An Acidic and Aromatic Groove: Substitutions in a Small Binder for an IrrE-like Domain

The target was an IrrE N-terminal-like domain-containing protein from Bifidobacterium, and the binder was a helical miniprotein of 83 residues. Every verdict on binding below rests on a score computed from a predicted interface, and the structures were likewise modelled, not measured.

Target sequence: MTDRILPITPSMTYGQMRTAVSQNTDIWVYSRHLPDPRMGCYDEDTQTIAIDIDLKYVQKRCTLVHELMHWKHGDQSCPGIASSKTERRARKDTALYLIDPMEYATLEGMYEGNKYKIASELNLTVQVVEDYMRILRDLC
Starting binder sequence: SISPEELAKKLKEFIEEYRDKLSPETVEQMEKLLKIFEETGDEMLYPFIMGLLFDPENEKERVIAGRKFVKHALRYLKRVARQ

Backbone model:
Amino acid sequence: MTDRILPITPSMTYGQMRTAVSQNTDIWVYSRHLPDPRMGCYDEDTQTIAIDIDLKYVQKRCTLVHELMHWKHGDQSCPGIASSKTERRARKDTALYLIDPMEYATLEGMYEGNKYKIASELNLTVQVVEDYMRILRDLC
Amino acid sequence: SISPEELAKKLKEFIEEYRDKLSPETVEQMEKLLKIFEETGDEMLYPFIMGLLFDPENEKERVIAGRKFVKHALRYLKRVARQ
């Protein structure tokens, strides 16, 4: 199996990411209402990513990246639940992909570790910032 | 929540509305996919039909989505046939 390379960059908006995925992969990204609390899912069998239509754009962007991490590793998460191991990997990969360490260090100092202010400044969900903070703690 | 019969009806309406804006080959393949969906009710075709019908916001996007719908749905069906 040929290695899958993410077709996006961290600086892209959600719309730019959808376009890049459409142009550079066989993934079909689509929107629909998903049952709470699910925000998205990736289906390896159909090569599709569902994104909940009701999400704010910051959530859609982070969710699309999360589902692309599942695609990169060939995880199956639709219609069921991904294993806790593959879900933890996807969260870790997403946080490391979307957060620049130097930018984070600056903002962490500025806001004294306030995850809500850091997330707002980085245009990321609080979950992604929390996942990044968890990674840093685990390195110590 | 949307029945296969209702989704098939909407796909049929899309094909008739866009017949003159899509190539004859694309239209032919969409009609083939519609027939397969009507005969099987295959839930695995829902992502492709839903994305075609509900994601595009204007006529240009719907024409592009029509071409991509055929590509993605046929690729899926070929994969299933090989299993």
């Amino acid at each position: 199996m040929t290695d899958r390379i993410l077709p996006i960059t961290p600086s892209m908006t959600y719309g730019q990411m959808r376009t890049a995925v459409s142009q550079n992969t066989d993934i079909w990204v689509y929107s629909r209402h998903l049952p709470d609390p699910r925000m998205g899912c990736y289906d390896e069998d159909t090569q599709t990513i569902a994104i909940d239509i009701d999400l704010k754009y910051v959530q859609k962007r982070c969710t699309l990246v999360h589902e692309l991490m599942h695609w990169k590793h060939g995880d199956q998460s639709c219609p069921g639940i991904a294993s806790s191991k593959t879900e933890r990997r996807a969260r870790k990969d997403t946080a490391l992909y979307l957060i620049d360490p130097m930018e984070y260090a600056t903002l962490e100092g500025m806001y004294e570790g306030n995850k809500y202010k850091i997330a707002s400044e980085l245009n990321l969900t609080v979950q992604v910032v929390e996942d990044y903070m968890r990674i840093l703690r685990d390195l110590c | 929540s949307i029945s296969p019969e209702e989704l098939a009806k909407k796909l049929k309406e899309f094909i008739e509305e866009y017949r003159d804006k899509l190539s004859p080959e694309t239209v032919e393949q969409m009609e083939k996919l519609l027939k397969i969906f009507e005969e099987t009710g295959d839930e695995m075709l829902y992502p492709f039909i839903m994305g075609l019908l509900f994601d595009p916001e204007n006529e240009k996007e719907r024409v592009i989505a029509g071409r991509k719908f055929v590509k993605h749905a046929l690729r899926y069906l070929k994969r299933v046939a090989r299993q």

The site on the target combined a helix (Y14 to Q23), a short loop (T25 to I27), a strand (W28 to R32) and a second stretch from D43 to T48. It offered the aromatic rings of W28 and Y30, positive charge at R18 and R32, and negative charge at D26, D43 and D45. In the starting design, binder helix 3 placed M44, P47, F48 and M50 against the strands. The loop residue D55 formed a salt bridge with target R18, and helix 5 supplied K68, H72, R75, Y76 and R79. This design was the first running best, and each candidate was one or two substitutions made in whichever design held that place.

The first candidate was R75M, in helix 5 of the binder. Relative to the running best, its predicted binding deteriorated. R75 had formed a salt bridge with target D26 and a hydrogen bond to that residue's backbone. The model gave no reliable placement for M75. Methionine is uncharged, so the loss of the ionic partner for D26 is a likely reason. The starting design remained the running best.

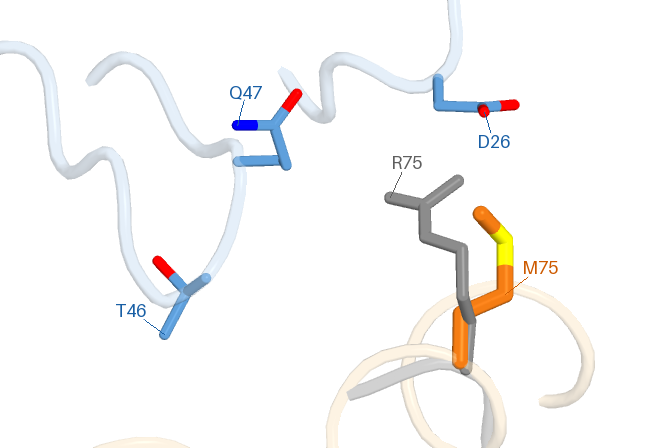
Close-up of R75M laid onto the earlier design's pose, with the old side chain in gray, the new one in orange and target residues D26, T46 and Q47 in blue. Dashes in these pictures mark polar contacts in a single prediction; the text goes by what most predictions agree on, which may be fewer bonds.

The next candidate was G51L, in helix 3. Per the model, it probably lowered affinity for the target, and by a large margin. G51 had made only slight contact with target W28 and Y30, and the leucine variant could not be placed with confidence. A bulkier side chain may not have fitted where glycine had sat close to two aromatic residues. The starting design was kept.

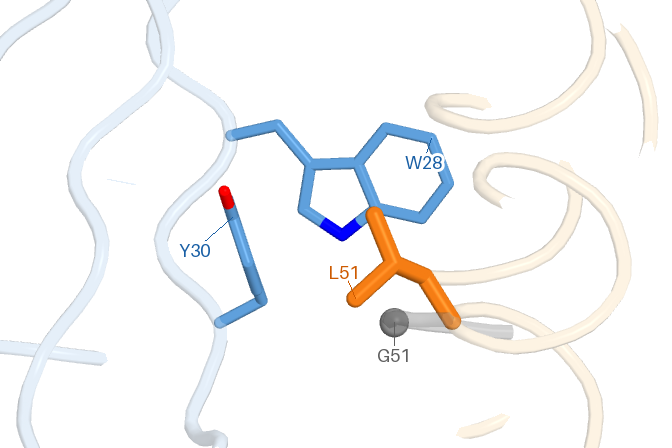
Close-up of G51L with target residues W28 and Y30.

D55E changed the loop residue that faced target R18. The binder was predicted to be likely much looser than the running best. D55 had combined its salt bridge to R18 with a hydrogen bond to the backbone of S31 and packing on Y30 and S31. Glutamate keeps the charge but is longer, so size may have been the difficulty; the model offered no dependable pose in which to check. The starting design still stood.

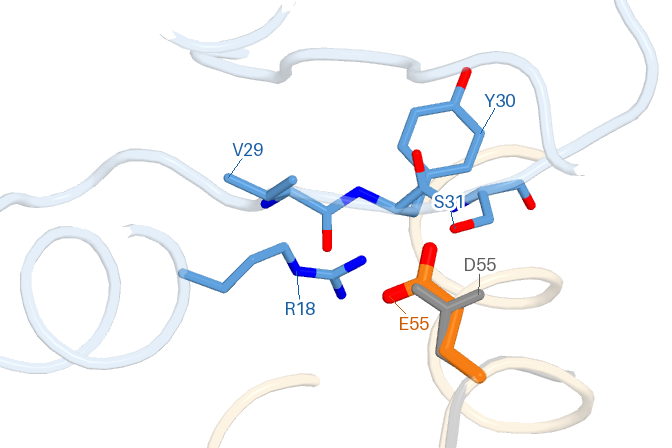
Close-up of D55E laid onto the earlier design's pose, with target residues R18, V29, Y30 and S31.

K68M was made in helix 5. Relative to the running best, predicted binding deteriorated sharply. K68 had formed a hydrogen bond to target S22. Methionine is of similar length but cannot form that bond through its side chain, which may account for the loss, although no trustworthy pose was available for M68. The running best was unchanged.

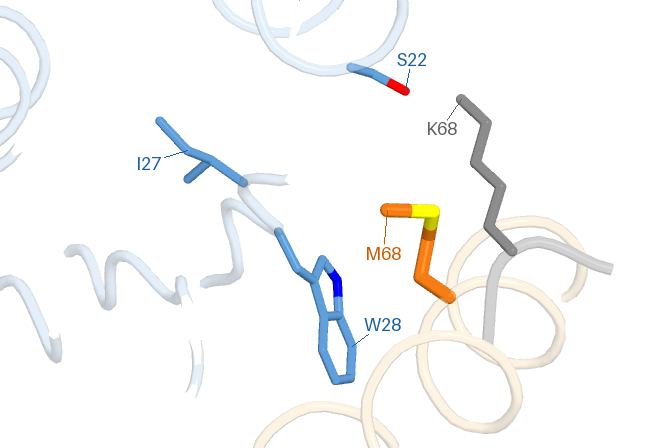
Close-up of K68M with target residues S22, I27 and W28.

M44E put an acidic residue in helix 3 where methionine had packed on target T46. Per the model, it probably boosted affinity for the target, by a large margin. E44 formed a salt bridge with target R32, and this pairing of opposite charges is a plausible reason. The whole pose also shifted: P47 gave up its backbone hydrogen bond to W28 and its packing on Y30 and T48, and packed on R32 instead. The design carrying E44 became the running best.

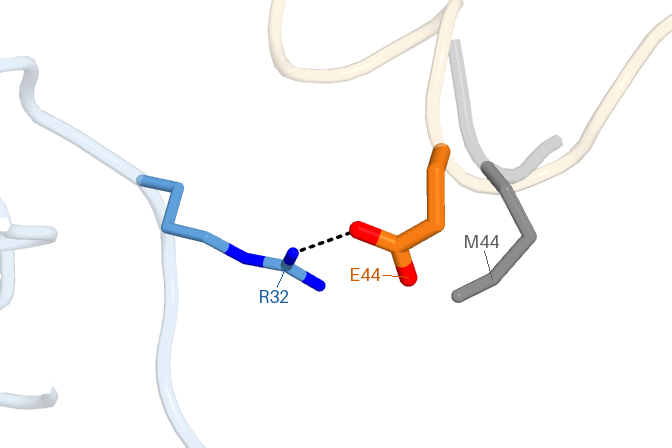
Close-up of M44E, with the old binder laid onto the new pose, and target residue R32.

G51Y/H72Y joined a substitution in helix 3 to one in helix 5. The binder was predicted to be likely far looser than the running best. G51 had only grazed W28, Y30 and S31, while H72 had formed hydrogen bonds to the backbone of D26 and T46 and packed on W28, Q47 and T48. Neither tyrosine was placed reliably. Two large aromatic side chains may have been too much for the space, but the pair cannot show which one mattered. The E44 design was retained.

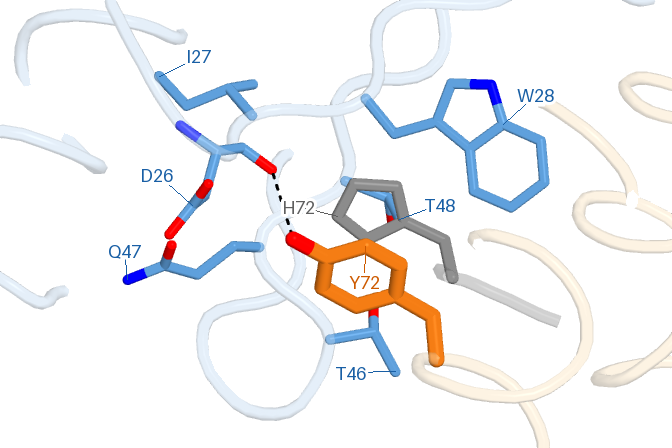
Close-up of H72Y, from the pair G51Y/H72Y, with target residues D26, I27, W28, T46, Q47 and T48.

G51W tested position 51 alone, with the largest natural side chain. Relative to the running best, predicted binding deteriorated greatly. Glycine's faint contacts with target W28, Y30 and S31 gave way to a tryptophan for which the model found no convincing position. Bulk is again the simplest inference. The E44 design continued as the running best.

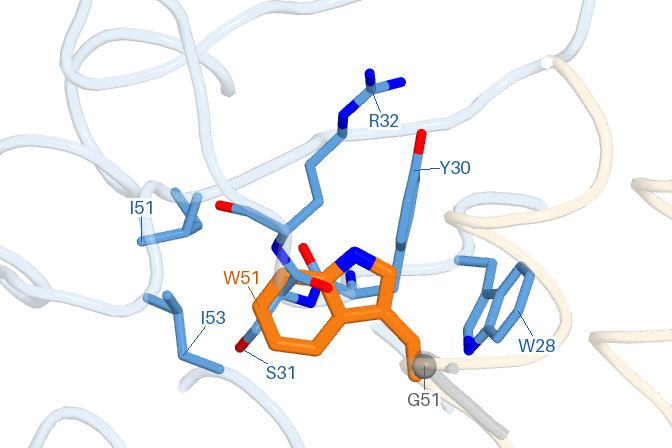
Close-up of G51W laid onto the earlier design's pose, with target residues W28, Y30, S31, R32, I51 and I53.

H72A trimmed the helix 5 histidine to a small nonpolar side chain. Per the model, it probably boosted affinity for the target, again by a large margin. On its face this was a loss: the hydrogen bonds to the backbone of D26 and T46 disappeared, as did the salt bridge between binder K71 and target D26, and A72 packed only on W28. Elsewhere, binder E57 now packed on R18, and N58 formed hydrogen bonds to R18 and to the backbone of V29. The smaller side chain may have let the binder settle closer there. The design with E44 and A72 became the running best.

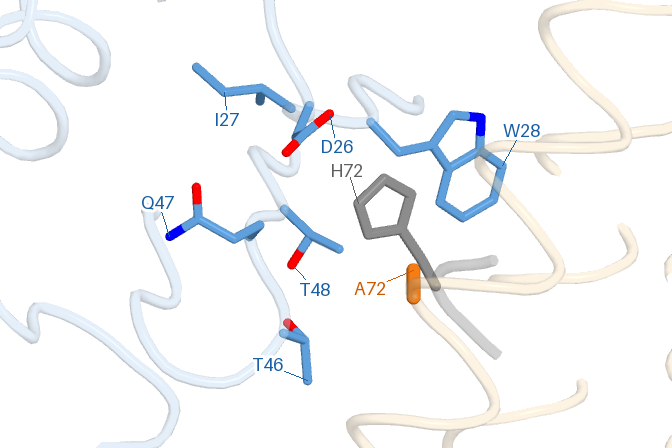
Close-up of H72A with target residues D26, I27, W28, T46, Q47 and T48.

A72Q returned a longer, polar side chain to the same position. The binder was predicted to be likely far looser than the running best. Yet Q72 formed a hydrogen bond to the backbone of D26 and packed on W28 and T48, and the K71 salt bridge with D26 came back. The contacts alone do not explain the result. The design with A72 was kept.

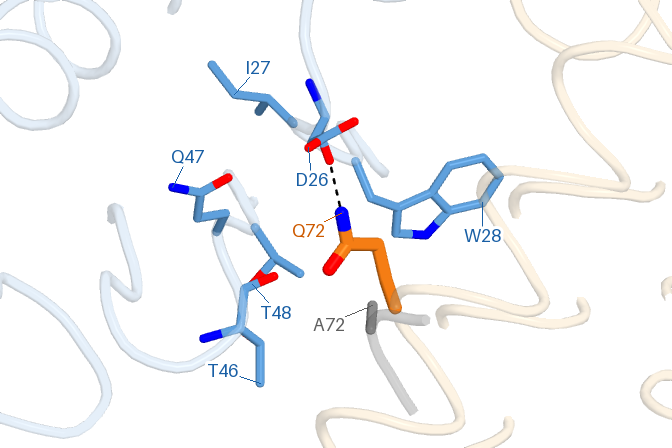
Close-up of A72Q with target residues D26, I27, W28, T46, Q47 and T48.

G51L was then made again, this time in the design carrying E44 and A72. Relative to the running best, predicted binding deteriorated by a wide margin. As in the starting design, the glycine had made only marginal contact, here with W28, Y30 and S31, and the leucine had no reliable pose. The changed surroundings had evidently not made room for it, if size was the cause. The running best stayed as it was.

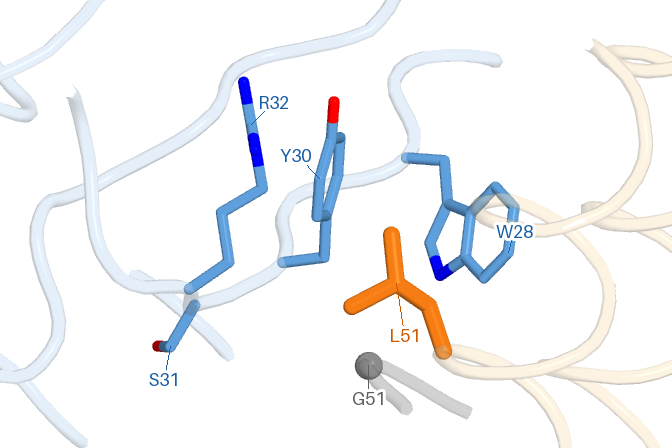
Close-up of G51L with target residues W28, Y30, S31 and R32.

A72W placed a large aromatic side chain where alanine packed on target W28. Per the model, it probably lowered affinity for the target, and heavily. Tryptophan could in principle stack on another aromatic ring, but no confident placement emerged, and its size is the likelier issue. A72 was retained.

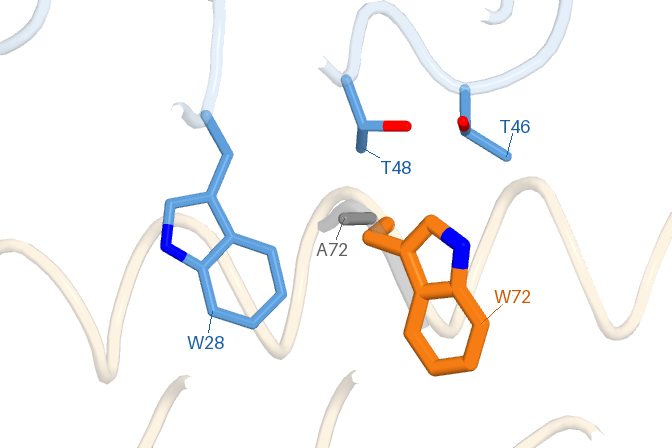
Close-up of A72W with target residues W28, T46 and T48.

E57R/A72G reversed a charge in helix 4 and removed the last side-chain carbon at position 72. The binder was predicted to be likely much looser than the running best. E57 had packed on target R18 and A72 on W28; neither replacement was placed dependably. Arginine would bring like charge towards R18, a possible reason, but the share owed to A72G is unknown. The running best did not change.

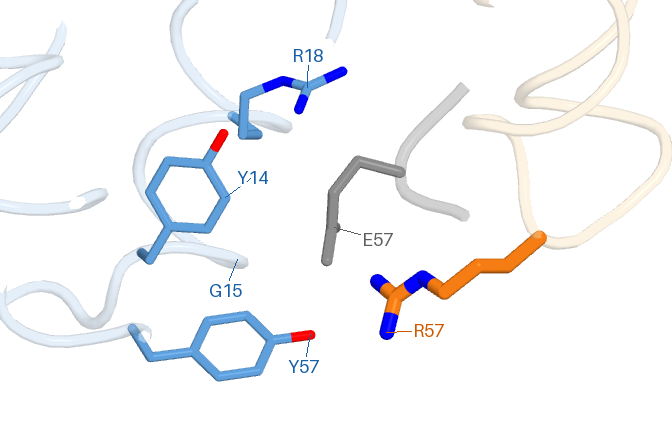
Close-up of E57R, from the pair E57R/A72G, laid onto the earlier design's pose, with target residues Y14, G15, R18 and Y57.

F48L exchanged an aromatic side chain in helix 3 for a smaller aliphatic one. Relative to the running best, predicted binding persisted essentially unchanged. L48 packed on target W28 and Y30 just as F48 had, so greasy contact probably mattered more here than an aromatic ring. With no clear gain, F48 was kept in the running best.

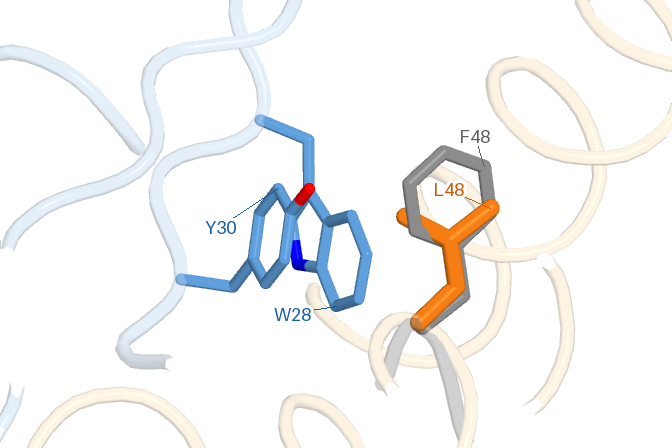
Close-up of F48L with target residues W28 and Y30.

D55V/E57D altered two acidic residues near target R18. Per the model, the pair probably lowered affinity for the target, by a large margin. D55 had held a salt bridge with R18 and hydrogen bonds to S31 and its backbone, and E57 had packed on R18. Neither V55 nor D57 kept a lasting contact with the target, and the contacts of E44 with R32 and of N58 with R18 and V29 were lost too. Valine cannot form a salt bridge, which probably contributed, though the two effects were not separated. The running best was unchanged.

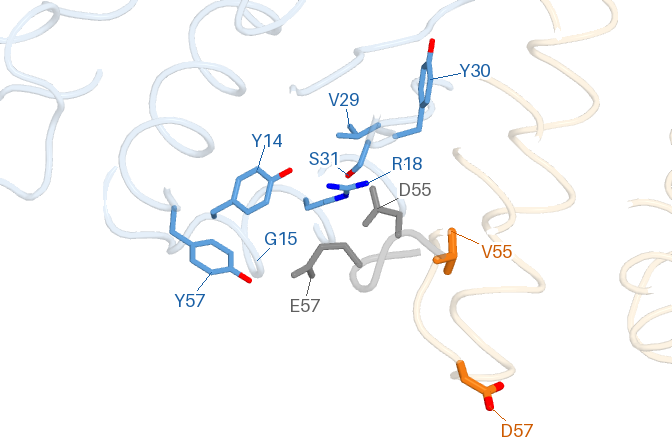
Close-up of D55V/E57D with target residues Y14, G15, R18, V29, Y30, S31 and Y57.

K10L/P47A combined a residue in helix 1, away from the target, with one in helix 3. The binder was predicted to be likely tighter than the running best, by a clear margin. Position 10 touched nothing on the target before or after, and A47 packed on R32 as P47 had. The one new contact was D55 packing on S31. That hardly explains the gain, and the pair does not reveal which substitution produced it. Both were carried forward.

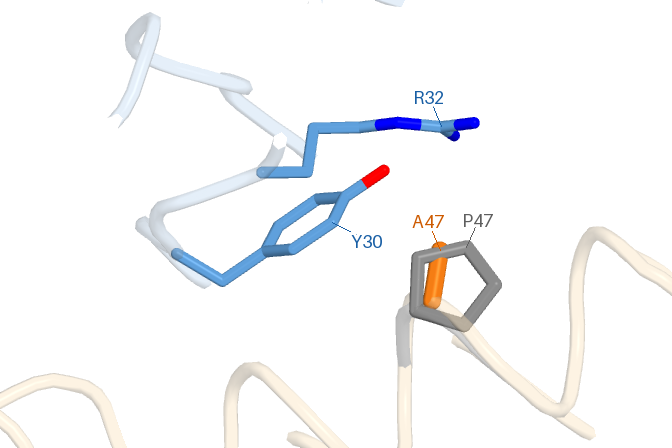
Close-up of P47A, from the pair K10L/P47A, with target residues Y30 and R32.

K68F replaced the helix 5 lysine with an aromatic residue. Relative to the running best, predicted binding deteriorated severely. K68 had by then formed hydrogen bonds to the backbone of V21, S22, T25 and I27. F68 kept packing on D26 and W28 but cannot form such bonds through its side chain, a likely reason for the drop. The hydrogen bond from binder E61 to target Q23 was also lost. K68 stayed.

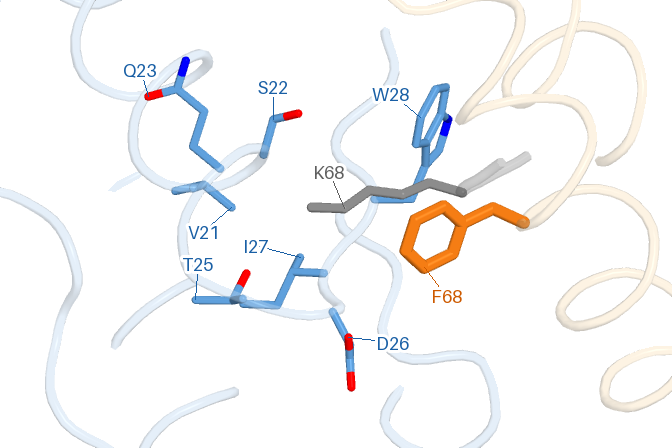
Close-up of K68F with target residues V21, S22, Q23, T25, D26, I27 and W28.

The overall best design was therefore the one carrying K10L, M44E, P47A and H72A, predicted to bind far better than the starting design.

Final binder sequence: SISPEELAKLLKEFIEEYRDKLSPETVEQMEKLLKIFEETGDEELYAFIMGLLFDPENEKERVIAGRKFVKAALRYLKRVARQ

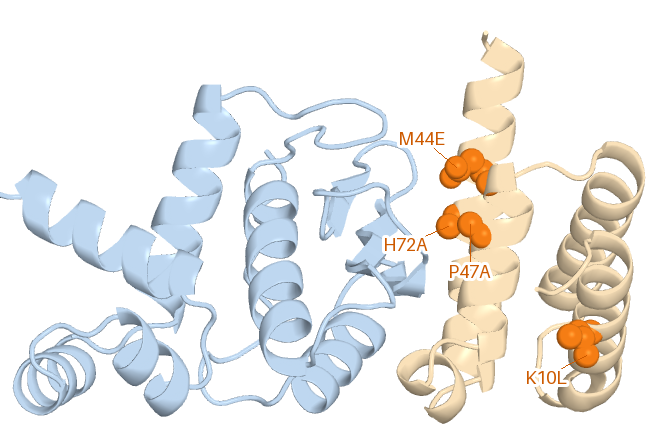
The whole final complex, with the target in pale blue, the binder in pale orange, and the side chains that differ from the start as orange spheres.

Taken together, the predictions favor a binder that matches this target's charges and stays slim where its helices pass the strands. An acidic residue at position 44 suits R32. Aspartate at 55 suits R18 and S31, and the longer glutamate does not replace it. E57 and N58 also meet R18, but position 57 was changed only alongside other residues, so its own importance is uncertain. Position 68 calls for lysine, which reaches the backbone around V21 to I27; neither methionine nor phenylalanine sufficed. Position 75 favored arginine over methionine, though that was tested only in the starting design. R79 lies among D43 and D45 in the final model but was never varied.

Against W28 and Y30, position 48 accepts phenylalanine or leucine. Position 72 favors alanine over histidine, glutamine and tryptophan; tyrosine and glycine were tried there only in pairs. Position 51 is best left as glycine, since leucine and tryptophan were each predicted to be harmful alone. The benefit of K10L/P47A should be credited to the pair until each is tested separately. The main things to avoid are bulk at 51 and 72 and the loss of polar or charged groups at 55 and 68. An added contact is no guarantee either, as A72Q showed.